The target was the J domain of human mitochondrial DnaJ homolog subfamily A member 3.

Target sequence: DYYQILGVPRNASQKEIKKAYYQLAKKYHPDTNKDDPKAKEKFSQLAEAYEVLSDEVKRKQYDAYG

Starting nanobody, numbered sequentially along the chain: ELQLVESGGGLVQAGGSLTVSCAASGFPISTNTMGWSRQAPGKERELVAMIILHGVIGYADTVEGRFTISRDNAKNTLYLQMNSLKPEDTAMYYCVAGVLRRSGSGYTPEFYWGQGTQVTVSG

Modelled complex:
């Protein structure tokens, strides 16, 4: 669930979604998180979630069809 | 084949400004995660600024409001403009790229660092 990946509620604003994206991307950057072997995968999951939720058209489709 | 070459470092007085540059080759900076990290003497390397998907920009709390990351996609060059510099900003500044590579059925970023450019703030 993309909302779970970004740690935001389903009614989150675009501003909240963007803030969550960059805070988590910073968290999983290798110069911030040196110990998590899955950090690169988490970084990619964040990008996928933001790709859908940042676009209102894609977001509405996701909310309707999952 | 992938190269990141930093330049523009130097000695600057506290309160001053400096811009460092990173010329990238072998991949387009426009479609990959780019950032700046720094390593002060005796400290671990820390992330300073990044540009990620769709041009979303983030900064470390210690530099927010003073530093600006930007890029020139036509020149394939990343910049960090540093204002209101403090002695605590003294460090080797590294360009870092997260370049997407195919991994199994998806893509995973591989991270690359340049050799760095020294910024020294006296004062």
């Amino acid at each position: 669930d993309y909302y779970q990946i970004l740690g935001v509620p389903r009614n989150a604003s675009q501003k909240e979604i963007k803030k969550a994206y960059y805070q988590l991307a910073k968290k999983y950057h290798p110069d911030t998180n040196k110990d998590d072997p899955k950090a690169k995968e988490k970084f990619s999951q964040l990008a996928e979630a933001y790709e859908v939720l940042s676009d209102e058209v894609k977001r509405k489709q996701y909310d309707a069809y999952g | 084949e992938l190269q990141l070459v930093e330049s523009g470092g130097g000695l600057v007085q506290a309160g001053g400004s400096l811009t460092v540059s990173c010329a990238a080759s072998g991949f387009p900076i426009s479609t990959n995660t780019m950032g700046w990290s720094r390593q002060a003497p005796g400290k671990e390397r820390e992330l300073v600024a990044m540009i990620i998907l769709h041009g979303v920009i983030g900064y470390a709390d210690t530099v927010e409001g003073r530093f600006t990351i930007s890029r020139d996609n036509a020149k394939n060059t990343l910049y960090l403009q540093m204002n209101s510099l403090k002695p605590e900003d003294t460090a080797m500044y590294y360009c870092v790229a997260g370049v997407l590579r195919r991994s199994g059925s998806g893509y995973t970023p591989e991270f690359y660092w340049g050799q760095g450019t020294q910024v020294t703030v006296s004062g």

All structures and binding outcomes here were predicted from modelled complexes, not measured.

The variant combining His54 to Arg, Ser105 to Arg and Pro109 to Val gained a great deal of predicted affinity. In CDR2, His54 had touched target Tyr50 and Glu51, whereas arginine reached target Lys18 and Ser54 and formed a salt bridge with Asp55. In CDR3, Val109 settled against target Phe43 and Ser44 and made a backbone hydrogen bond to the serine, plausibly because valine has the amide hydrogen that proline lacks. Arg105 found no lasting partner. The mutations could not be credited separately, and all three entered the baseline.

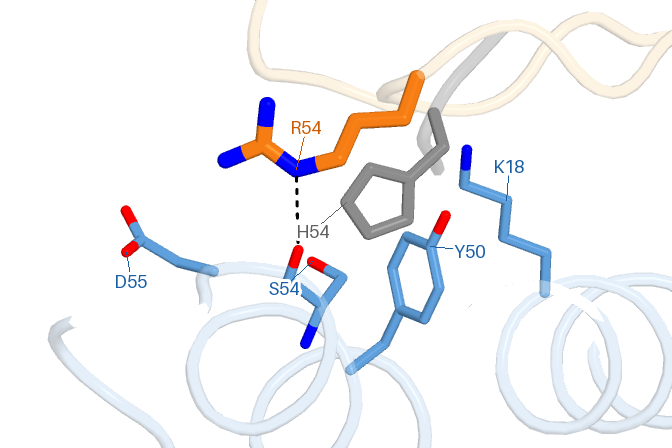
His54 to Arg near target Lys18, Tyr50, Ser54 and Asp55, with the old binder overlaid on the new pose (old side chain gray, new orange, target residues blue). Dashes in these pictures mark polar contacts in a single prediction; the text counts only contacts that most of the models share.

Once Thr33 to Arg and Tyr107 to Arg were introduced, the nanobody became a much weaker binder in the model. Position 33, in CDR1, stayed against target Phe43 but lost its hydrogen bond to target Tyr21. In CDR3, position 107 exchanged contact with target Glu48 for a salt bridge to Glu51. A long, charged side chain beside the phenylalanine may have cost more than that bridge returned. The baseline stood.

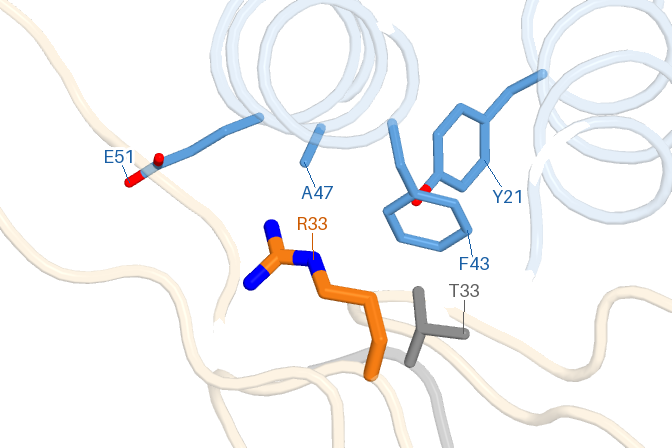
Thr33 to Arg, with target Tyr21, Phe43, Ala47 and Glu51.

The prediction was that Thr31 to Arg, Arg54 to His and Gly58 to Leu together weakened binding. Arg31 paired with target Glu51, and Leu58 lay against target Tyr22 and Lys26. His54 returned to target Tyr50 and Glu51, giving up the salt bridge to Asp55. Added contacts thus did not guarantee a better design, and none of these mutations was kept.

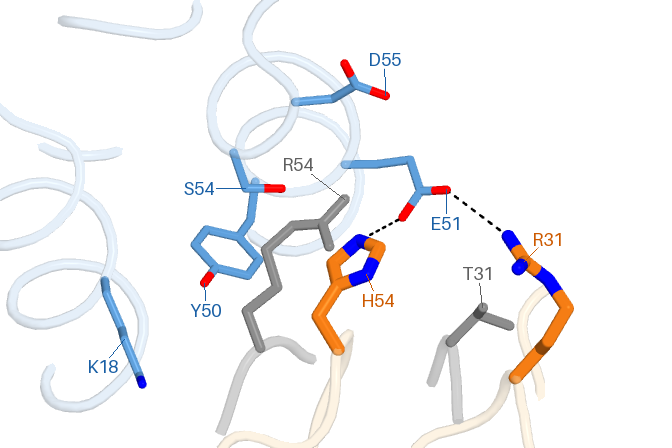
Arg54 to His and Thr31 to Arg, with target Lys18, Tyr50, Glu51, Ser54 and Asp55.

Introducing Arg54 to Ser, Val96 to Lys and Leu100 to Gln gave far looser predicted binding. The binder could not be placed reliably, so only the old contacts offered clues: Arg54 had paired with target Asp55, while Val96 and Leu100 had rested on target His29 and Glu51, respectively. Shortening the arginine and making both nonpolar residues polar may have disturbed several patches at once. The baseline was retained.

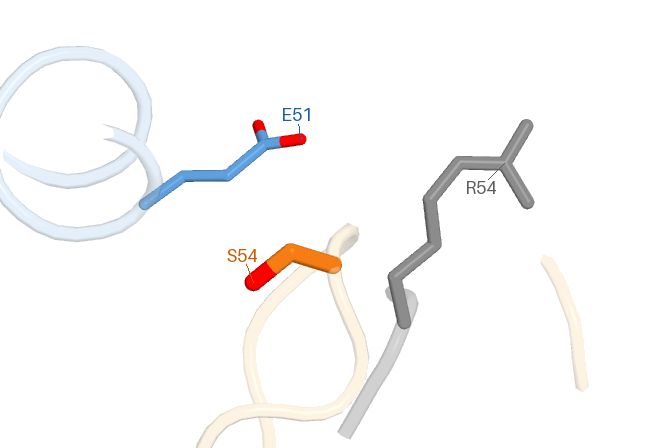
Arg54 to Ser, with target Glu51 and the old binder overlaid on the new pose.

With Leu53 to Trp and Val96 to His, the modelled interaction was essentially unaffected. Trp53 kept leucine's backbone hydrogen bond to target Tyr50 and spread across target Tyr21, Ala47 and Glu51, while His96 added a hydrogen bond to target His29. Binder Phe111 lost its own contact with that histidine, so gains and losses may have cancelled. Neither mutation was carried forward.

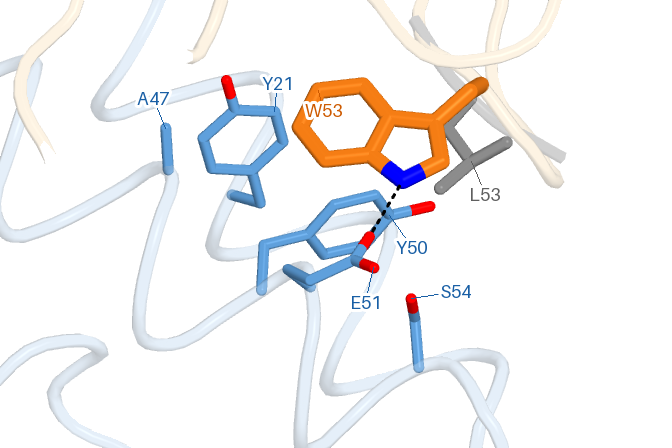
Leu53 to Trp, with target Tyr21, Ala47, Tyr50 and Glu51.

The variant carrying Arg54 to Ser and Phe111 to Tyr lost much of its predicted affinity. Ser54 touched only target Tyr50, leaving behind arginine's partners Lys18, Ser54 and Asp55 on the target. Tyr111 met the same target residues as phenylalanine had: His29, Pro30 and Phe43. The shorter reach at 54 was one plausible cause and an unsatisfied hydroxyl at 111 another. Both mutations were dropped.

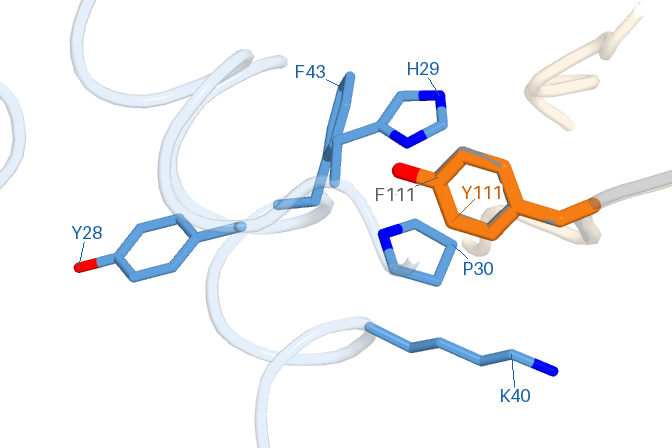
Phe111 to Tyr, with target His29, Pro30, Lys40 and Phe43 and the old binder overlaid on the new pose.

Gly58 to Met, Glu110 to Ser and Phe111 to Trp were together expected to weaken binding. Met58 reached target Tyr22 and Lys26, and Trp111 extended the aromatic contact to target Lys40, but Ser110 could not maintain glutamate's salt bridge to that lysine. The lost charge pair or the added bulk could have been responsible, and the baseline did not change.

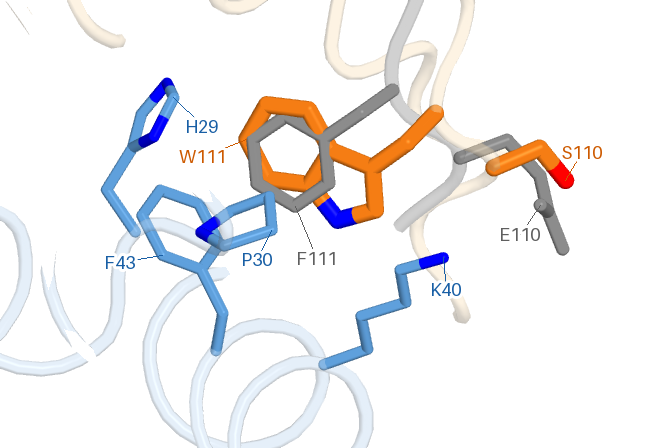
Phe111 to Trp and Glu110 to Ser, with target His29, Pro30, Lys40 and Phe43.

When Arg105 to Gly was introduced alone, predicted binding held steady. Neither residue made a stable contact with the target, which suggested that the first variant had owed its gain mainly to position 54, position 109 or both. Arg105 stayed in the baseline.

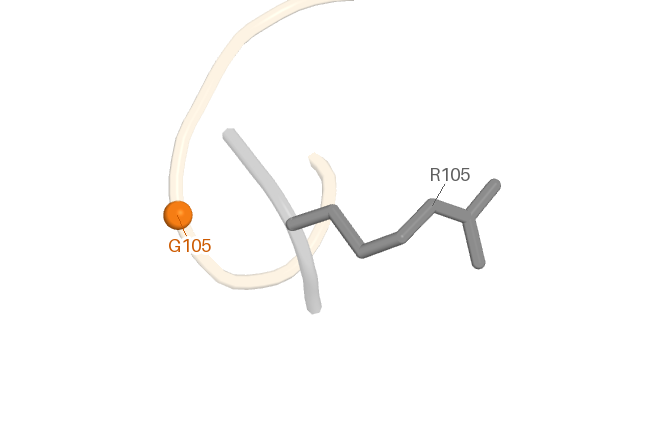
Arg105 to Gly, with no target residue near enough to be drawn.

Under Gly58 to Gln, Val96 to Lys and Glu110 to Asp, the computed interaction was strongly disfavoured. No trustworthy arrangement of the complex emerged, and the variant was set aside. In the baseline, Gly58 had grazed target Tyr22, Val96 had touched target His29, and Glu110 had paired with target Lys40. Both variants containing Lys96 had now fared this way, hinting that a long cation suited the histidine's surroundings poorly, although it was not tested alone.

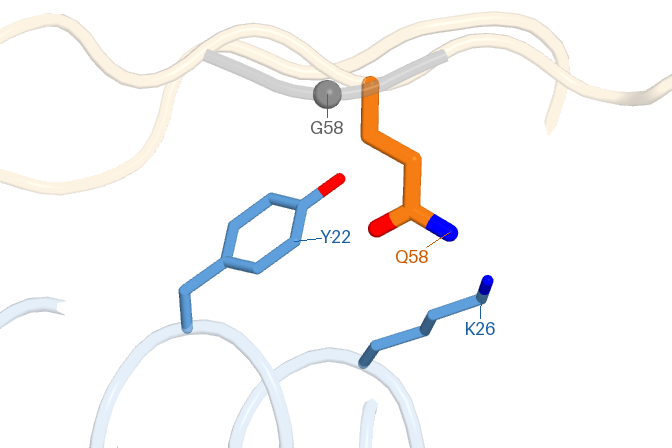
Gly58 to Gln, with target Tyr22 and Lys26.

The variant with Thr33 to Val and Gly106 to Arg gained predicted affinity. Valine has nearly the shape of threonine, with a methyl in place of the hydroxyl, so it gave up the hydrogen bond to target Tyr21 while remaining against Phe43. A small, wholly nonpolar group may have suited that aromatic patch better. Arg106 only brushed target Glu48, though charge attraction could have helped.

CDR2 also rearranged its contacts. Binder Ile52 gained target Ala25, and the backbone hydrogen bond from binder Leu53 moved from target Tyr50 to Tyr21. Both mutations joined the baseline.

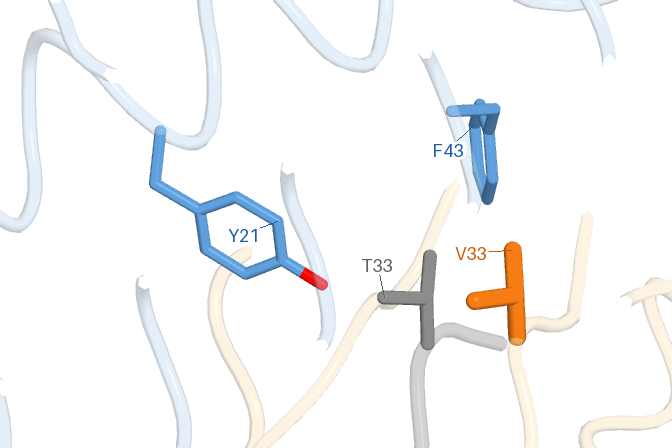
Thr33 to Val, with target Tyr21 and Phe43.

Once Val109 to Leu was introduced, the nanobody was predicted to be a far weaker binder. Leucine kept the backbone hydrogen bond to target Ser44 but leaned on target Phe43 and Ser44 instead of Lys40. Meanwhile, CDR2 lost its newly gained contacts with target Ala25 and Tyr21. This lone mutation added just one carbon, so the site probably had little tolerance for a different shape, with the larger residue shifting the binder's fit. Val109 was retained.

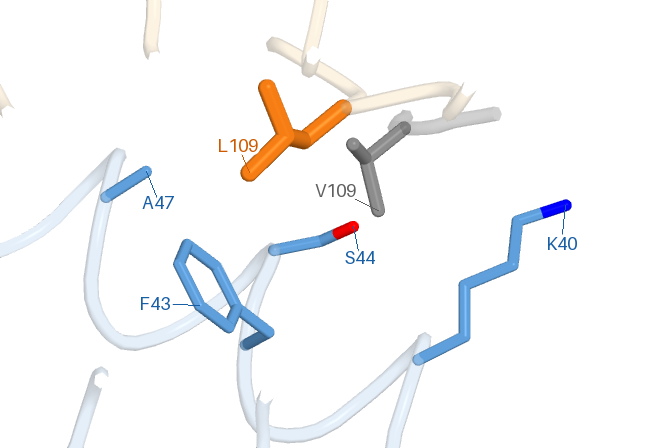
Val109 to Leu, with target Lys40, Phe43, Ser44 and Ala47.

The prediction for Val33 to Trp, Leu53 to Tyr and Val109 to Trp was greatly weakened binding. The model gave no dependable placement for the binder. The original aliphatic residues had fitted against target Phe43, Tyr21, Ala47 and Lys40, and large rings probably overcrowded that surface. Because tryptophan had been tolerated at 53, positions 33 and 109 were the likelier sources of trouble. The baseline stood.

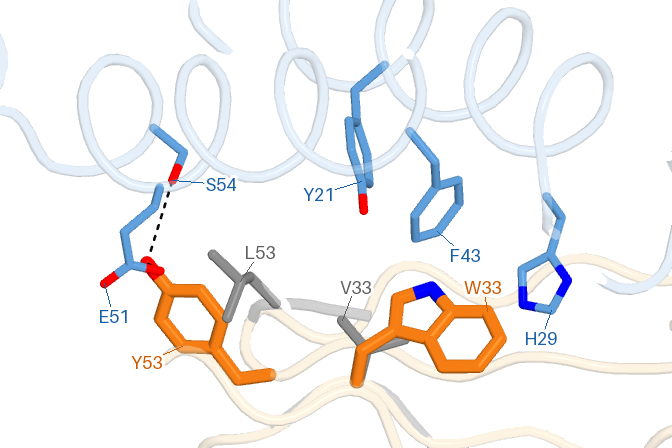
Leu53 to Tyr and Val33 to Trp, with target Tyr21, His29, Phe43 and Glu51 and the old binder overlaid on the new pose.

Introducing Arg54 to His, Arg105 to Gly and Glu110 to Asp left predicted binding about level. Asp110 preserved the salt bridge to target Lys40, and position 105 remained peripheral. His54 kept contact with target Tyr50 and hydrogen-bonded to target Glu51 instead of Ser54. In this baseline, Arg54 no longer paired with target Asp55 and lay near the like charge of target Lys58, which may explain why it was replaceable. These mutations were not adopted.

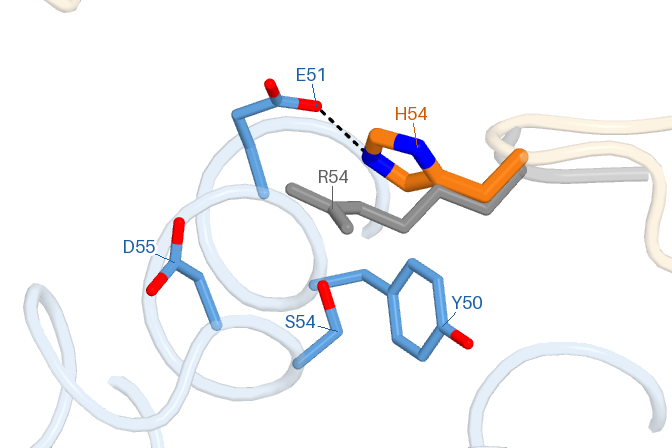
Arg54 to His, with target Tyr50, Glu51, Ser54 and Asp55.

With Val33 to Ile and Arg105 to Ser, the modelled interaction was disfavoured. Ile33 still touched target Phe43, and Ser105 merely skimmed target Glu48, so these contacts explained little. Since removing the side chain at 105 had been harmless, isoleucine's extra carbon was the more plausible cause. The baseline kept Val33 and Arg105.

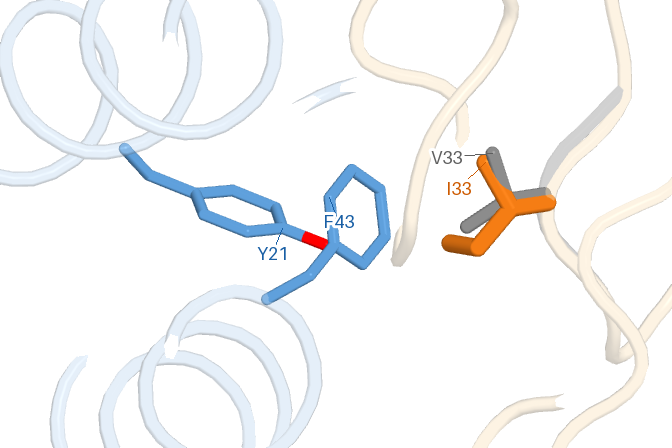
Val33 to Ile, with target Tyr21 and Phe43.

The variant pairing Val96 to Asn with Arg105 to His roughly kept its predicted affinity. Asn96 replaced valine's nonpolar contact with target His29 by a hydrogen bond, while His105 stayed at the margin near target Glu48. Like histidine before it, asparagine suggested that position 96 could accept a polar group able to bond to the target histidine. The baseline was unchanged.

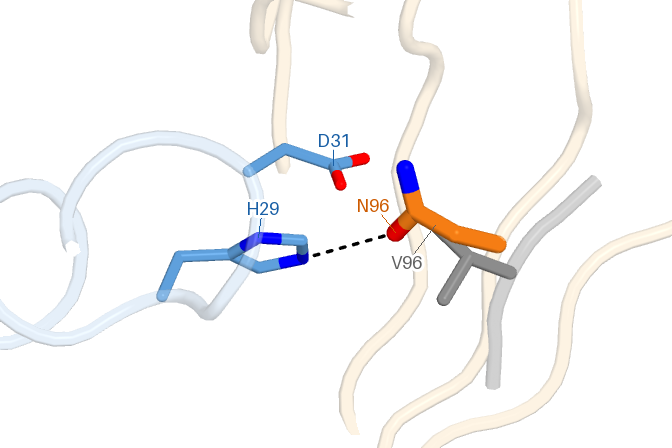
Val96 to Asn, with target His29 and Asp31.

Once Leu100 to Ile and Phe111 to Met were introduced, the design became a much weaker binder in the model. Phe111 had spanned target His29, Pro30 and Phe43, but methionine reached only the proline. Position 100 lost just a glancing contact with target Ala47. The likelier cause was therefore the loss of a flat ring bridging the target's loop and helix. Neither mutation was kept.

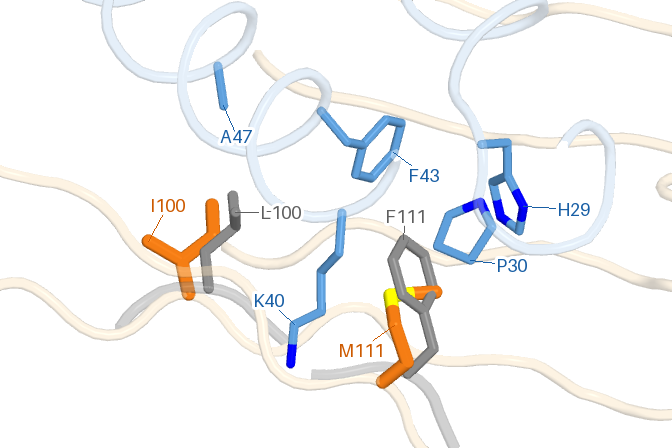
Phe111 to Met and Leu100 to Ile, with target His29, Pro30, Phe43 and Ala47.

Ile52 to Phe, Glu110 to Gln and Phe111 to Gln were together expected to weaken binding severely. The resulting complex was too uncertain for its contacts to be read. The mutations removed the charge facing target Lys40 and the ring beside target His29, Pro30 and Phe43, and they enlarged a residue nestled among target Tyr21, Tyr22 and Ala25. Any of these could have mattered, and all were discarded.

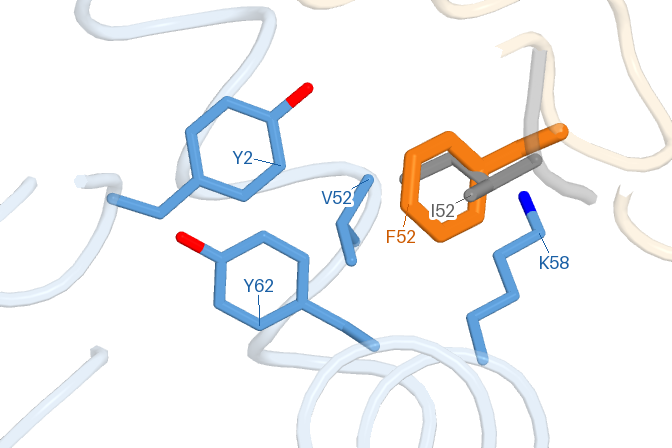
Ile52 to Phe, with target Tyr2, Val52, Lys58 and Tyr62 and the old binder overlaid on the new pose.

Introducing Arg54 to Asn, Thr108 to Ser and Val109 to Gln produced far looser predicted binding. Asn54 touched target Lys18 and hydrogen-bonded to Tyr50, and position 108 stayed marginal. Gln109 kept the backbone bond to target Ser44 but, like leucine, moved off target Lys40 onto Phe43 and Ser44, also reaching Ala47. Binder Ile52 again lost target Ala25. This resemblance pointed to excess length at 109, and the baseline was retained.

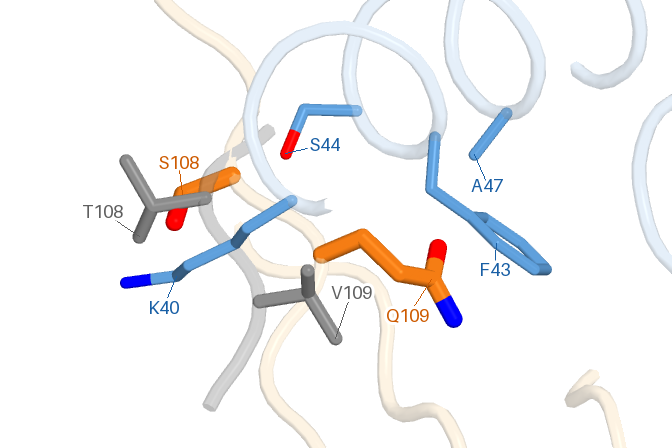
Val109 to Gln and Thr108 to Ser, with target Lys40, Phe43, Ser44 and Ala47.

Under Ile52 to Leu, the computed interaction was favoured. This CDR2 residue lay against target Tyr21, Tyr22 and Ala25 both before and after, so its partners did not explain the gain. Leucine has the same volume as isoleucine but branches farther from the backbone, which may have let it sit more comfortably against the helix. Leu52 was carried forward.

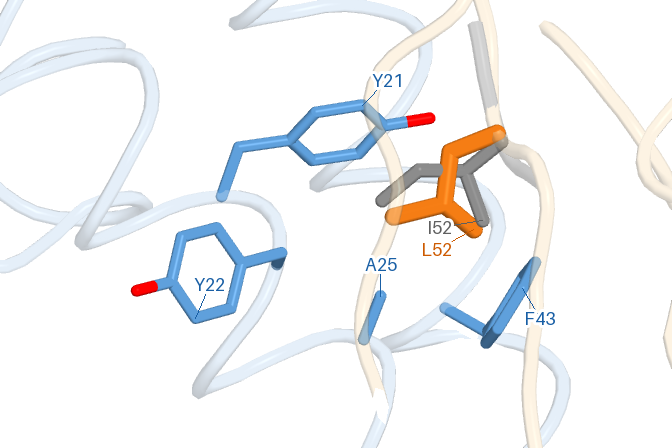
Ile52 to Leu, with target Tyr21, Tyr22, Ala25 and Phe43.

That variant was the best overall, with a confidently modelled interface and far better predicted binding than the start. It carried Thr33 to Val, Ile52 to Leu, His54 to Arg, Ser105 to Arg, Gly106 to Arg and Pro109 to Val.

Final sequence: ELQLVESGGGLVQAGGSLTVSCAASGFPISTNVMGWSRQAPGKERELVAMILLRGVIGYADTVEGRFTISRDNAKNTLYLQMNSLKPEDTAMYYCVAGVLRRSGRRYTVEFYWGQGTQVTVSG

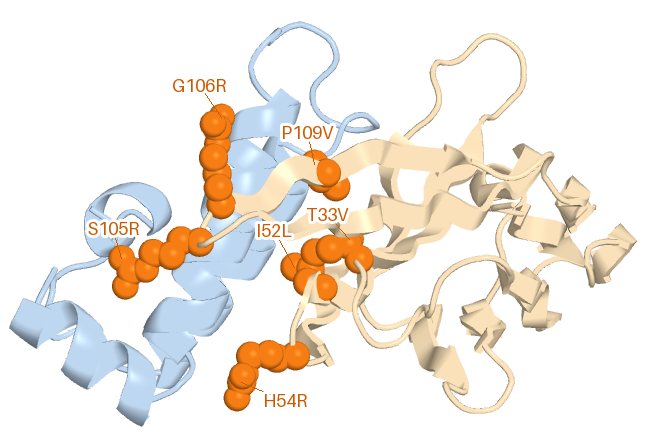
The whole final complex, with the target pale blue, the binder pale orange and side chains that differ from the start as orange spheres.

The predictions favoured closely sized nonpolar side chains against this target's helices. Around target Phe43, that meant valines at binder positions 33 and 109, the latter with a backbone hydrogen bond to target Ser44, and phenylalanine at 111, which also covered target His29 and Pro30. Binder Leu52 suited target Tyr21, Tyr22 and Ala25, with binder Met50, Leu53 and Val56 filling out the patch.

Polar contacts surrounded this core. An acidic residue at binder position 110 paired with target Lys40, binder Asp61 with target Lys26, and binder Arg102 with target Glu51. Framework residues Ser37, Arg45 and Trp113, never mutated, held target Asp31. Binder position 54 accepted arginine or histidine, 96 accepted valine, histidine or asparagine, and 105 appeared to matter little.

The clearest thing to avoid was a residue larger than valine at 109. On the less direct evidence of combined mutations, the predictions also disfavoured extra bulk at 33, serine or asparagine at 54, lysine at 96, loss of the charge at 110, and replacement of binder Gly58 or Phe111.